# Designing a minibinder for a cupin domain protein

The target, a cupin domain protein from Pseudomonadota, poses a problem of mixed chemistry. Its site sets aromatic and other nonpolar side chains beside acidic residues and exposed backbone, so a binder must cover the greasy surfaces while finding partners for the polar groups it takes out of water. All structures and outcomes here come from prediction rather than measurement, and real binding may differ.

Target sequence: MEKIIIENLKKHAINADGSARAGFIHTAHCTIAFWNLEKGAVIPCHWHVHEACPIIIKGRLKLRVGDVTHVLGDGQCAVIASNVEHEALALEACEILEIYSPVREDYQQLDFRKVAWDVVAET

Starting binder, 76 residues: PKRFRLTPPGWTVLLTIDRDPARGIVRVSGIVTHTDRSGIPTRWRLELIKPASEADEVEADPARYADRLVEQTGLN

This is the structural model for those sequences.
């Protein structure tokens, strides 16, 4: 059993302007994301096979899942079913714990893919 | 509306360009798909809005605007 210190996780910018950043823990069955969103951060409309459960630790997140929109505050969460469209807006700075199942292999690959892609685009 | 299918490596972009002269804009929208190494897709519904004066430029270079939609995902 390995101890993981969350503050030491590498943080990745997930949206275009870097206002949504996360560190990840990948298990055999799920991905756990530790998000920091700046006020005004946008997560654009998207969908994927992974079920997701965002849990707001601190802040206010406007979350649309399909045709339903909620504002989630501290201690509130949602379950986003597989392949349902969702988008989000941070109404305040947010700290969010999010669980995905199965593992988000696209997030596992961010260092290799993003570094390779960024180097090509910058040259 | 004009429609394009673009396939940069690892991505598929189904792009639609709609002119809306009543609002003075041209809308670039798309379904953007990223497929990971395991074949699992993530899809986005994205758009960007340009002034109508740029509509000819937008329609002349759909690959440039597909790249801009891909940038909105944050994975590129």
């Amino acid at each position: 059993m390995e101890k993981i210190i969350i503050e030491n996780l590498k943080k990745h910018a997930i949206n275009a302007d870097g206002s949504a950043r996360a560190g990840f823990i990948h298990t055999a069955h799920c991905t756990i994301a530790f998000w920091n969103l700046e006020k005004g951060a946008v997560i654009p409309c998207h969908w994927h096979v992974h079920e997701a459960c965002p849990i707001i630790i601190k802040g206010r997140l406007k979350l649309r899942v399909g045709d339903v929109t909620h504002v989630l505050g501290d201690g509130q969460c949602a379950v986003i079913a597989s392949n349902v469209e969702h988008e989000a807006l941070a109404l305040e700075a947010c700290e969010i714990l999010e669980i995905y199942s199965p593992v988000r292999e696209d997030y596992q690959q961010l260092d290799f893919r993003k570094v390779a892609w960024d180097v090509v685009a910058e040259t | 509306p004009k429609r394009f299918r673009l396939t940069p490596p690892g991505w598929t972009v189904l792009l639609t360009i709609d002119r809306d002269p009543a609002r003075g804009i041209v809308r670039v929208s798309g379904i953007v798909t990223h497929t990971d190494r395991s074949g699992i897709p993530t899809r986005w519904r994205l758009e960007l809005i340009k002034p109508a004066s740029e509509a000819d430029e937008v329609e002349a270079d759909p690959a440039r605007y597909a790249d801009r939609l891909v940038e909105q995902t944050g994975l590129n």

At the outset, the binder's fourth strand runs along target residues Pro44 to His48, making backbone hydrogen bonds to Cys45 and Trp47. Binder residues Ser38, Thr42 and Arg45 meet the target's acidic Glu105, Asp106 and Glu85, respectively. Each mutant is made from the best binder so far, called the incumbent.

## The fourth strand and its surroundings

Is the Arg43→Pro mutant predicted to bind worse than the starting design? Yes, worse, so it is dropped. Proline keeps this fourth-strand position's backbone hydrogen bond and contact with target Trp47, but the binder shifts and its Thr42 loses the hydrogen bond to target Asp106. Proline's constrained backbone may suit the strand poorly, even though binder Trp44 gains contact with target Pro44.

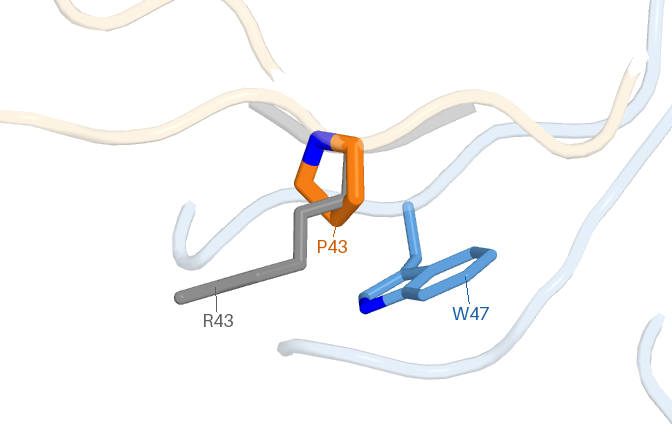
Arg43→Pro beside target Trp47, with the old side chain in gray, the new one in orange and the target in blue. Only one of the repeated predictions is pictured each time, with dashes for its possible hydrogen bonds; the text counts only contacts that most of the models share.

After Phe4→Trp + His34→Arg + Gln72→Met, is the binder expected to attach better than before? Yes, it attaches better in the model and becomes the incumbent. The pose shifts, yet position 4 in the first strand still has no steady partner. Position 34 in the third strand still only grazes target Asp106, as position 72 in the second helix does target Ala16 and Pro44. These contacts do not explain the gain or single out a mutation.

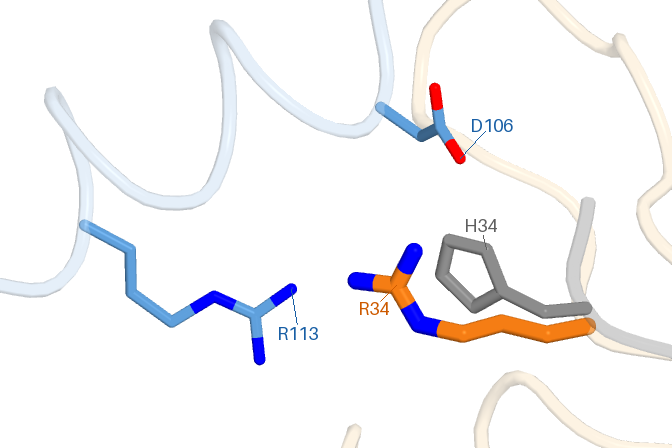
His34→Arg with target Asp106 and Arg113.

What is the expected affinity change for Leu46→Ile? A decrease, so leucine stays. Leu46, on the binder's fourth strand, rests against target Pro44, whereas isoleucine finds no lasting contact. Branching closer to the backbone probably spoils that fit, and new backbone hydrogen bonds from binder Gly74 to target Asn15 and Ala16 do not make up the difference.

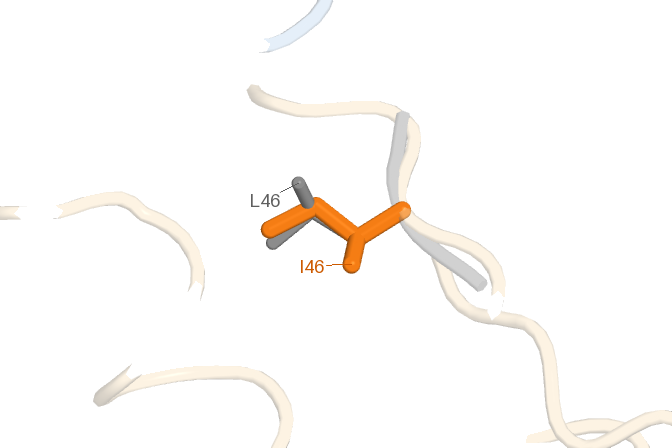
Leu46→Ile, with the old binder laid onto the new pose and no target residue near enough to draw.

What happens to predicted affinity when Trp44→Gln is introduced? It falls sharply, and the mutant is discarded. The fourth-strand tryptophan lies against target Pro44 and His46, and with glutamine there the binder can no longer be placed reliably. A smaller, polar amide presumably cannot replace the broad face that the indole offers those rings.

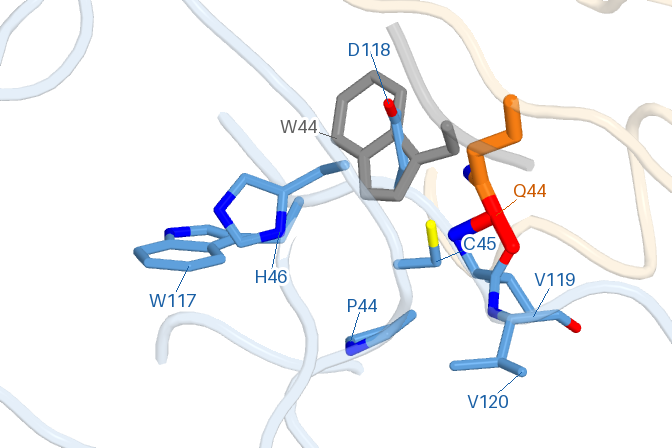
Trp44→Gln with target Pro44, Cys45, His46 and Trp117 to Val120.

## The loops and flanking strands

Does Gly10→Tyr leave the target bound more firmly in the model? Yes, more firmly, and the mutation is carried forward. Glycine in this loop has no steady contact, while tyrosine settles against target Phe112. Binder Trp11 also gains a hydrogen bond to the Phe112 backbone and contact with target Trp117, and binder Pro8 meets target Val115. Pairing the aromatic rings may help seat this whole stretch.

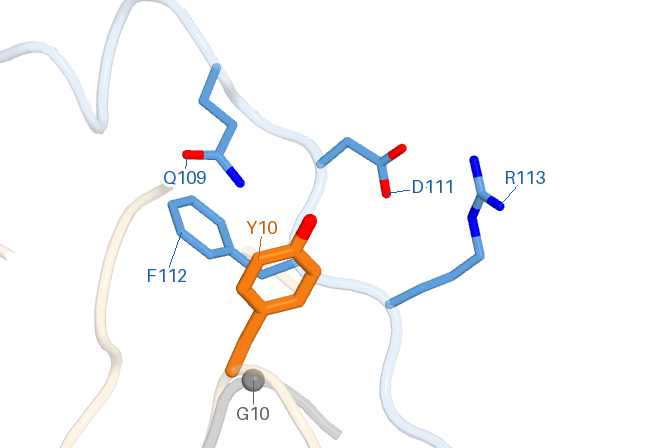
Gly10→Tyr with target Gln109, Asp111, Phe112 and Arg113, the old binder laid onto the new pose.

Is Arg3→Gly + Ser38→Phe + Pro62→Lys predicted to bind worse than the incumbent? Yes, far worse, and it is set aside. In the incumbent, first-strand Arg3 pairs backbones with target Glu122, loop residue Ser38 hydrogen-bonds to target Glu105, and Pro62 in the second helix brushes target Val119. The mutant has no dependable pose. Glycine could loosen the strand and phenylalanine lacks serine's hydroxyl, but the effects cannot be separated.

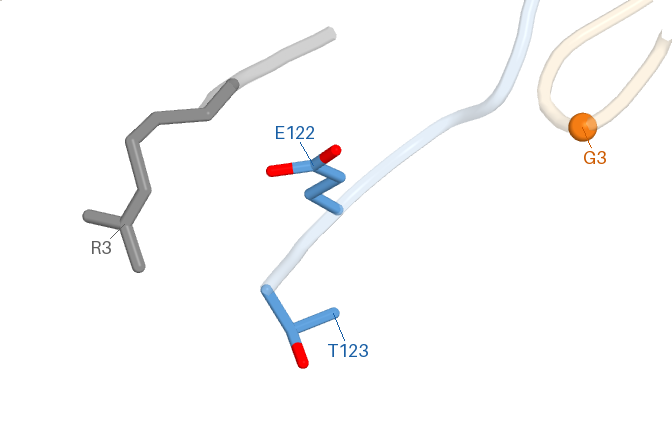
Arg3→Gly near target Glu122 and Thr123, the mutant laid onto the earlier design's pose.

With Leu46→Val, is the binder expected to attach better? No, it attaches less well, and the incumbent stands. Valine hardly reaches target Pro44, and binder Trp44 loses its contact with that proline too. Valine and isoleucine both branch at the first side-chain carbon, which suggests that this spot needs nonpolar bulk farther out, where leucine carries it.

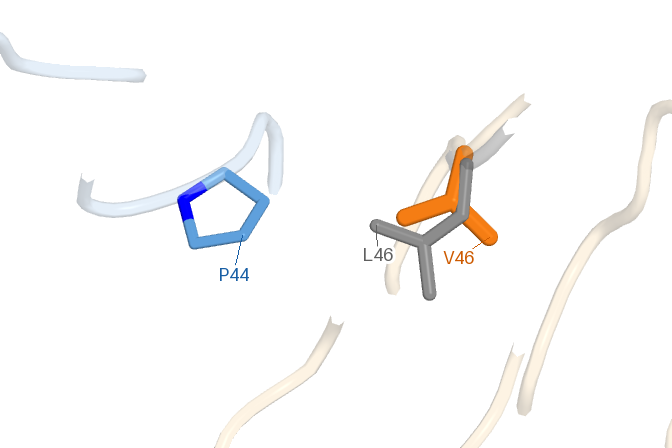
Leu46→Val beside target Pro44.

What change in affinity is expected from Leu6→Val + Arg34→Lys + Arg43→Tyr? A large decrease, so none is kept. First-strand position 6 loses target Trp117 and Val119. Position 34, which by now forms a salt bridge with target Asp106 and leans on Phe112, retains only a glancing touch of Phe112. Tyr43 preserves the contacts with target Trp47.

The binder also shifts, gaining contacts around target Phe112 and Val115 while its Arg3 and Arg5 lose their backbone hydrogen bonds to target Glu122 and Val120. A partly unzipped first strand and a lost salt bridge are both plausible causes.

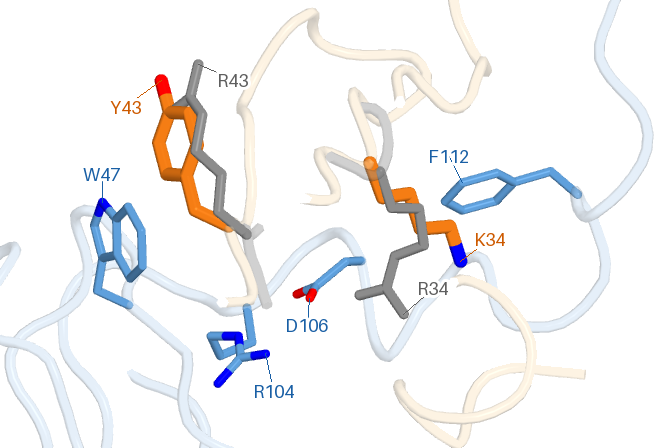
Arg43→Tyr and Arg34→Lys with target Trp47, Arg104, Asp106 and Phe112.

## The first strand, second helix and tail

What happens to computed affinity with Pro8→Ala? It rises, and this mutant becomes the incumbent. Alanine keeps proline's contacts with target Lys114 and Trp117 but gives up Val115. Packing also lapses between binder Arg3 and target Glu122, and between binder Ala63 and target Trp117. Lost contacts do not explain a gain, though removing proline's ring may let the first strand sit more comfortably.

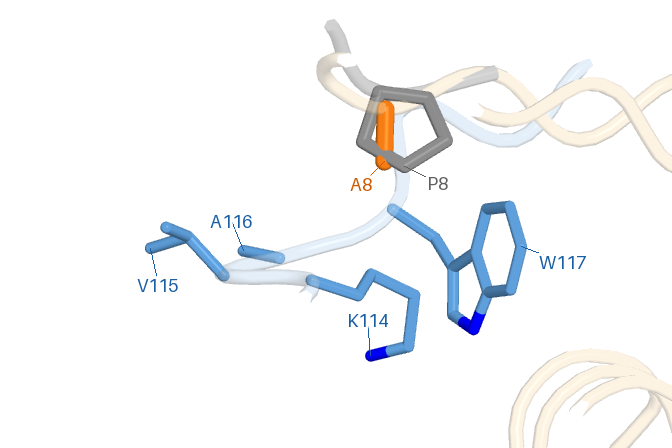
Pro8→Ala with target Lys114, Val115, Ala116 and Trp117.

Is the target predicted to be held more firmly after Ala8→Gln? No, about as firmly, so alanine stays. Glutamine keeps alanine's partners, touches target Val115 and hydrogen-bonds to its backbone. Binder Ala63 and Val70 pick up target Trp117 and Lys114, respectively. The cost of taking an amide out of water may offset these additions, and both results at position 8 fit the idea that being free of proline is what counts.

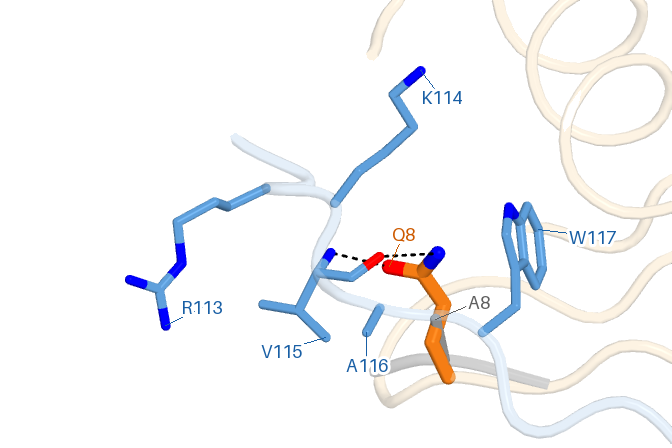
Ala8→Gln with target Arg113 to Trp117.

Is Arg45→His + Glu71→Asp + Leu75→Phe worse at binding in the model? Yes, worse, and it is not kept. On the fourth strand, histidine retains the backbone pairing with target Cys45 and adds contact with Trp47, but the salt bridge to target Glu85 becomes a hydrogen bond. In the tail, Phe75 still touches target Ile14 and Tyr107 but loses Leu110 and the backbone bond to Ile14.

Helix position 71 only skims target Ala16 either way, and binder Thr42 loses its hydrogen bond to target Asp106. Any of these losses could contribute.

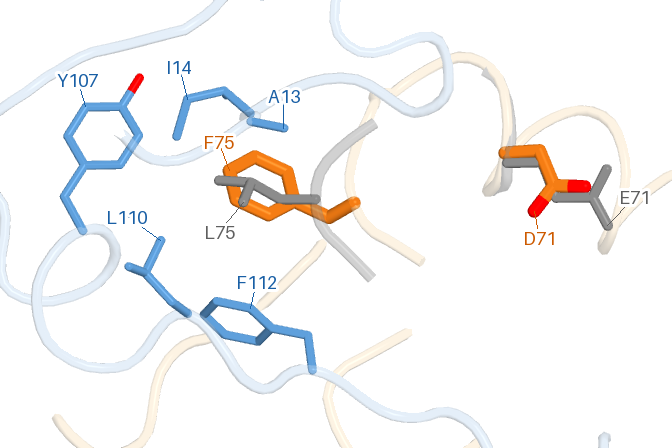
Leu75→Phe and Glu71→Asp with target Ala13, Ile14, Tyr107, Leu110 and Phe112.

After Ala66→Glu + Asp67→Glu + Leu75→Lys, is the binder predicted to attach better? No, far less well, and the incumbent remains. In its second helix, Ala66 sits against target Trp117, while Asp67 hydrogen-bonds to that tryptophan and forms a salt bridge with target Lys114. Its Leu75 nestles among target Ile14, Tyr107 and Leu110. No trustworthy arrangement emerges for the mutant. Putting charges against nonpolar surfaces at 66 and 75 is a likely cause, although neither change is tested alone.

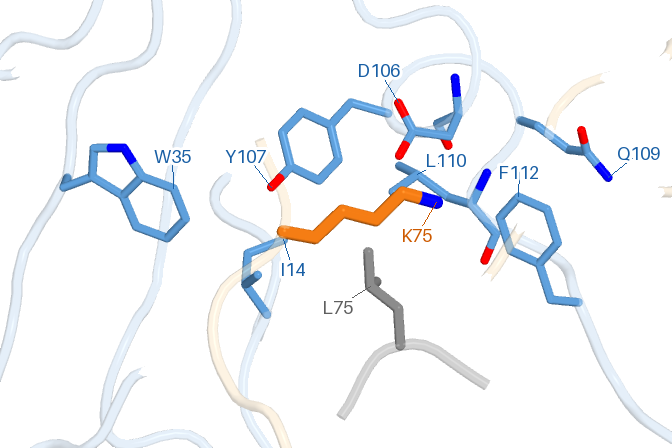
Leu75→Lys among target residues including Ile14, Tyr107 and Leu110, the mutant laid onto the earlier design's pose.

What is the expected affinity change for Trp4→Phe? None to speak of, so tryptophan stays. Either ring now covers target Ala121, although the mutant's Leu75 no longer packs against target Ile14. Since this restores the starting residue, the larger ring seems to add little in the present design.

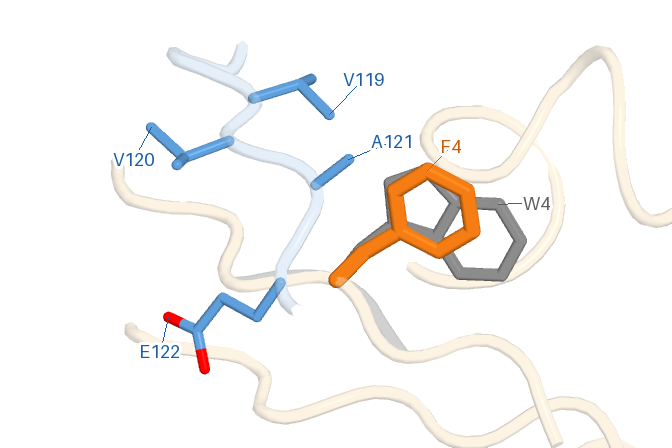
Trp4→Phe with target Val119, Val120, Ala121 and Glu122.

What happens to predicted affinity when Thr7→Ile enters the first strand? It holds steady, and threonine is retained. Both residues make a backbone hydrogen bond with target Asp118. An interaction through the main chain plausibly leaves room for either a polar or a nonpolar side chain.

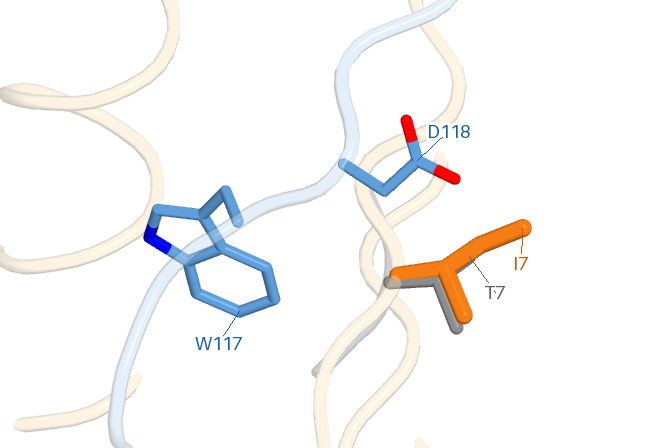
Thr7→Ile with target Trp117 and Asp118.

Does Leu6→Phe give a firmer modelled hold on the target? No, about the same, and leucine remains. Leucine touches target Trp117 and Val119, whereas phenylalanine keeps only Trp117, and binder Arg3 loses its backbone bond to target Glu122. The larger ring may compensate against the tryptophan, but the contacts do not settle this.

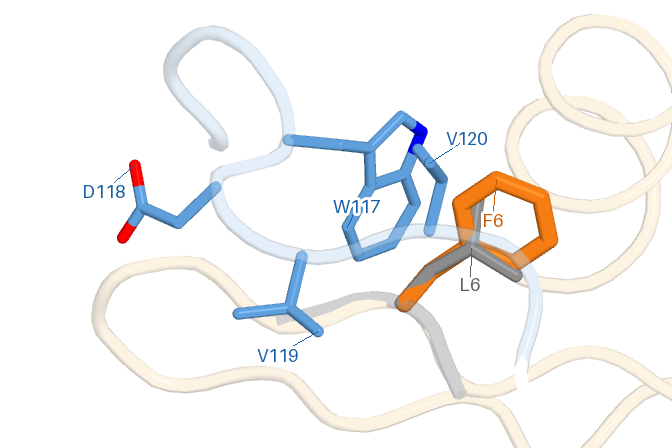
Leu6→Phe with target Trp117 to Val120.

## Around the target's short helix

Is Arg34→Lys on its own predicted to bind worse than the incumbent? Yes, worse, so arginine stays. Despite the like charge of target Arg104 nearby, arginine forms a salt bridge with target Asp106 and lies against Phe112. Lysine merely brushes target Gln109. Positive charge alone appears insufficient, perhaps because the flat guanidinium group can serve both partners. The loss is milder than when lysine comes with Leu6→Val + Arg43→Tyr, hinting that it is not the sole cause there.

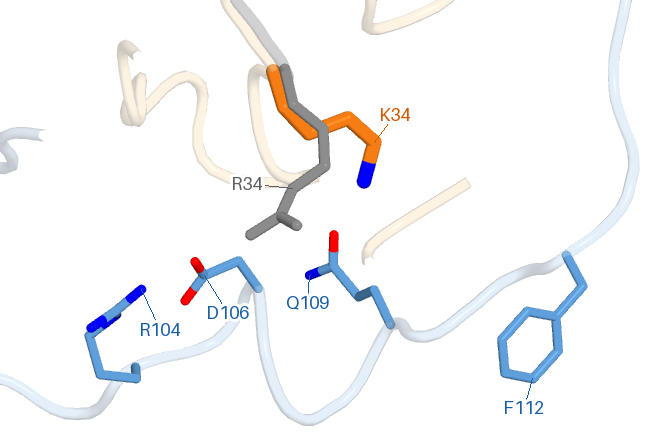
Arg34→Lys with target Arg104, Asp106, Gln109 and Phe112.

Is the binder expected to attach better after Asn76→Gln? No, about as before, and the incumbent is unchanged. Asparagine at the end of the chain has no steady partner, and the longer glutamine only grazes target Ala13, Leu110 and Asp111. Such light contact from a terminal residue probably adds little.

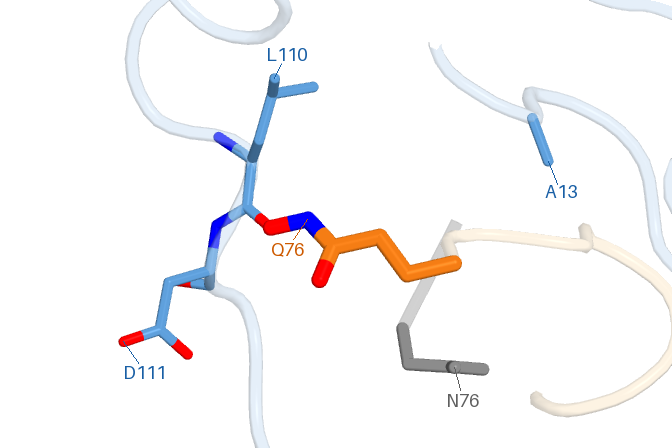
Asn76→Gln with target Ala13, Leu110 and Asp111, the old binder laid onto the new pose.

What affinity change is expected for Arg34→His? A large decrease, so arginine is kept. Histidine touches target Asp106 but loses the salt bridge and the contact with Phe112. Binder Trp11 also lets go of target Phe112 and Lys114, although binder Ala63 regains target Trp117. A shorter, mostly neutral side chain apparently cannot support this cluster. The reversal shows that arginine matters in the present design, and suggests that it contributes to the earlier gain from Phe4→Trp + His34→Arg + Gln72→Met.

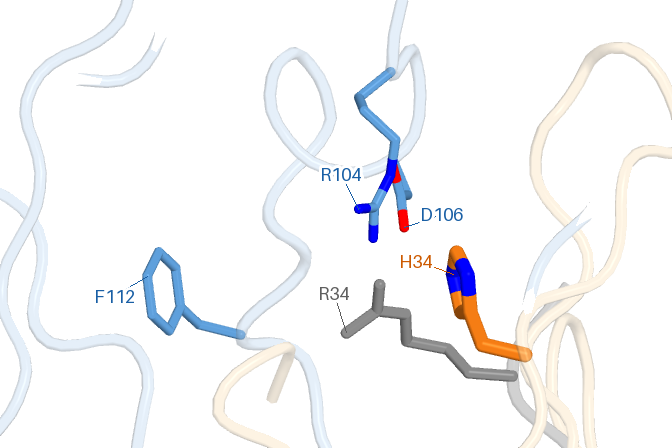
Arg34→His with target Arg104, Asp106 and Phe112.

## The whole interface

The best design overall carries Phe4→Trp + Pro8→Ala + Gly10→Tyr + His34→Arg + Gln72→Met. It is predicted to bind far better than the start, with a confidently modelled interface.

Final sequence: PKRWRLTAPYWTVLLTIDRDPARGIVRVSGIVTRTDRSGIPTRWRLELIKPASEADEVEADPARYADRLVEMTGLN

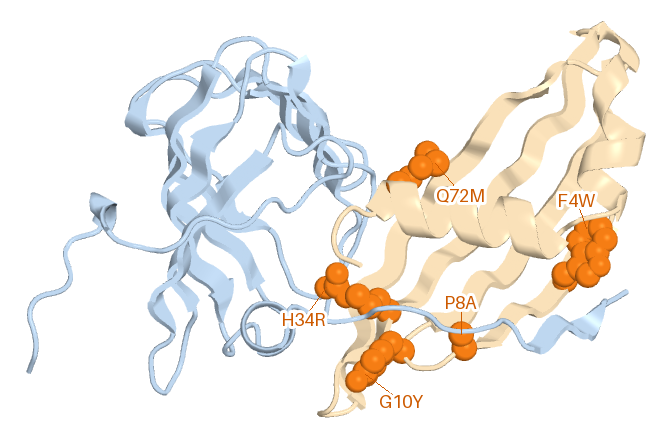
The final complex, with the target in pale blue, the binder in pale orange and the side chains that differ from the start as orange spheres.

What does this target want from a binder? The predictions favor backbone pairing along two stretches, with the binder's fourth strand against target Cys45 and Trp47 and its first strand against target Asp118, Val120 and Glu122. On the fourth strand they favor a broad aromatic at 44 and leucine at 46 to cover target Pro44. Arg45 is worth keeping opposite target Glu85, though it is changed only alongside other residues. The first strand is more tolerant, accepting phenylalanine at 4 or 6, isoleucine at 7 and glutamine at 8.

Around target Phe112, the predictions favor tyrosine at binder position 10, next to Trp11, and arginine at 34 to reach target Asp106 as well. Evidence from combined mutations also supports keeping a small nonpolar residue at 66 and aspartate at 67 against target Trp117, and leucine at 75 among target Ile14, Tyr107 and Leu110.

They disfavor proline at binder positions 8 and 43, glutamine at 44, valine or isoleucine at 46, lysine or histidine at 34 and, more tentatively, new charges facing the target's nonpolar patches.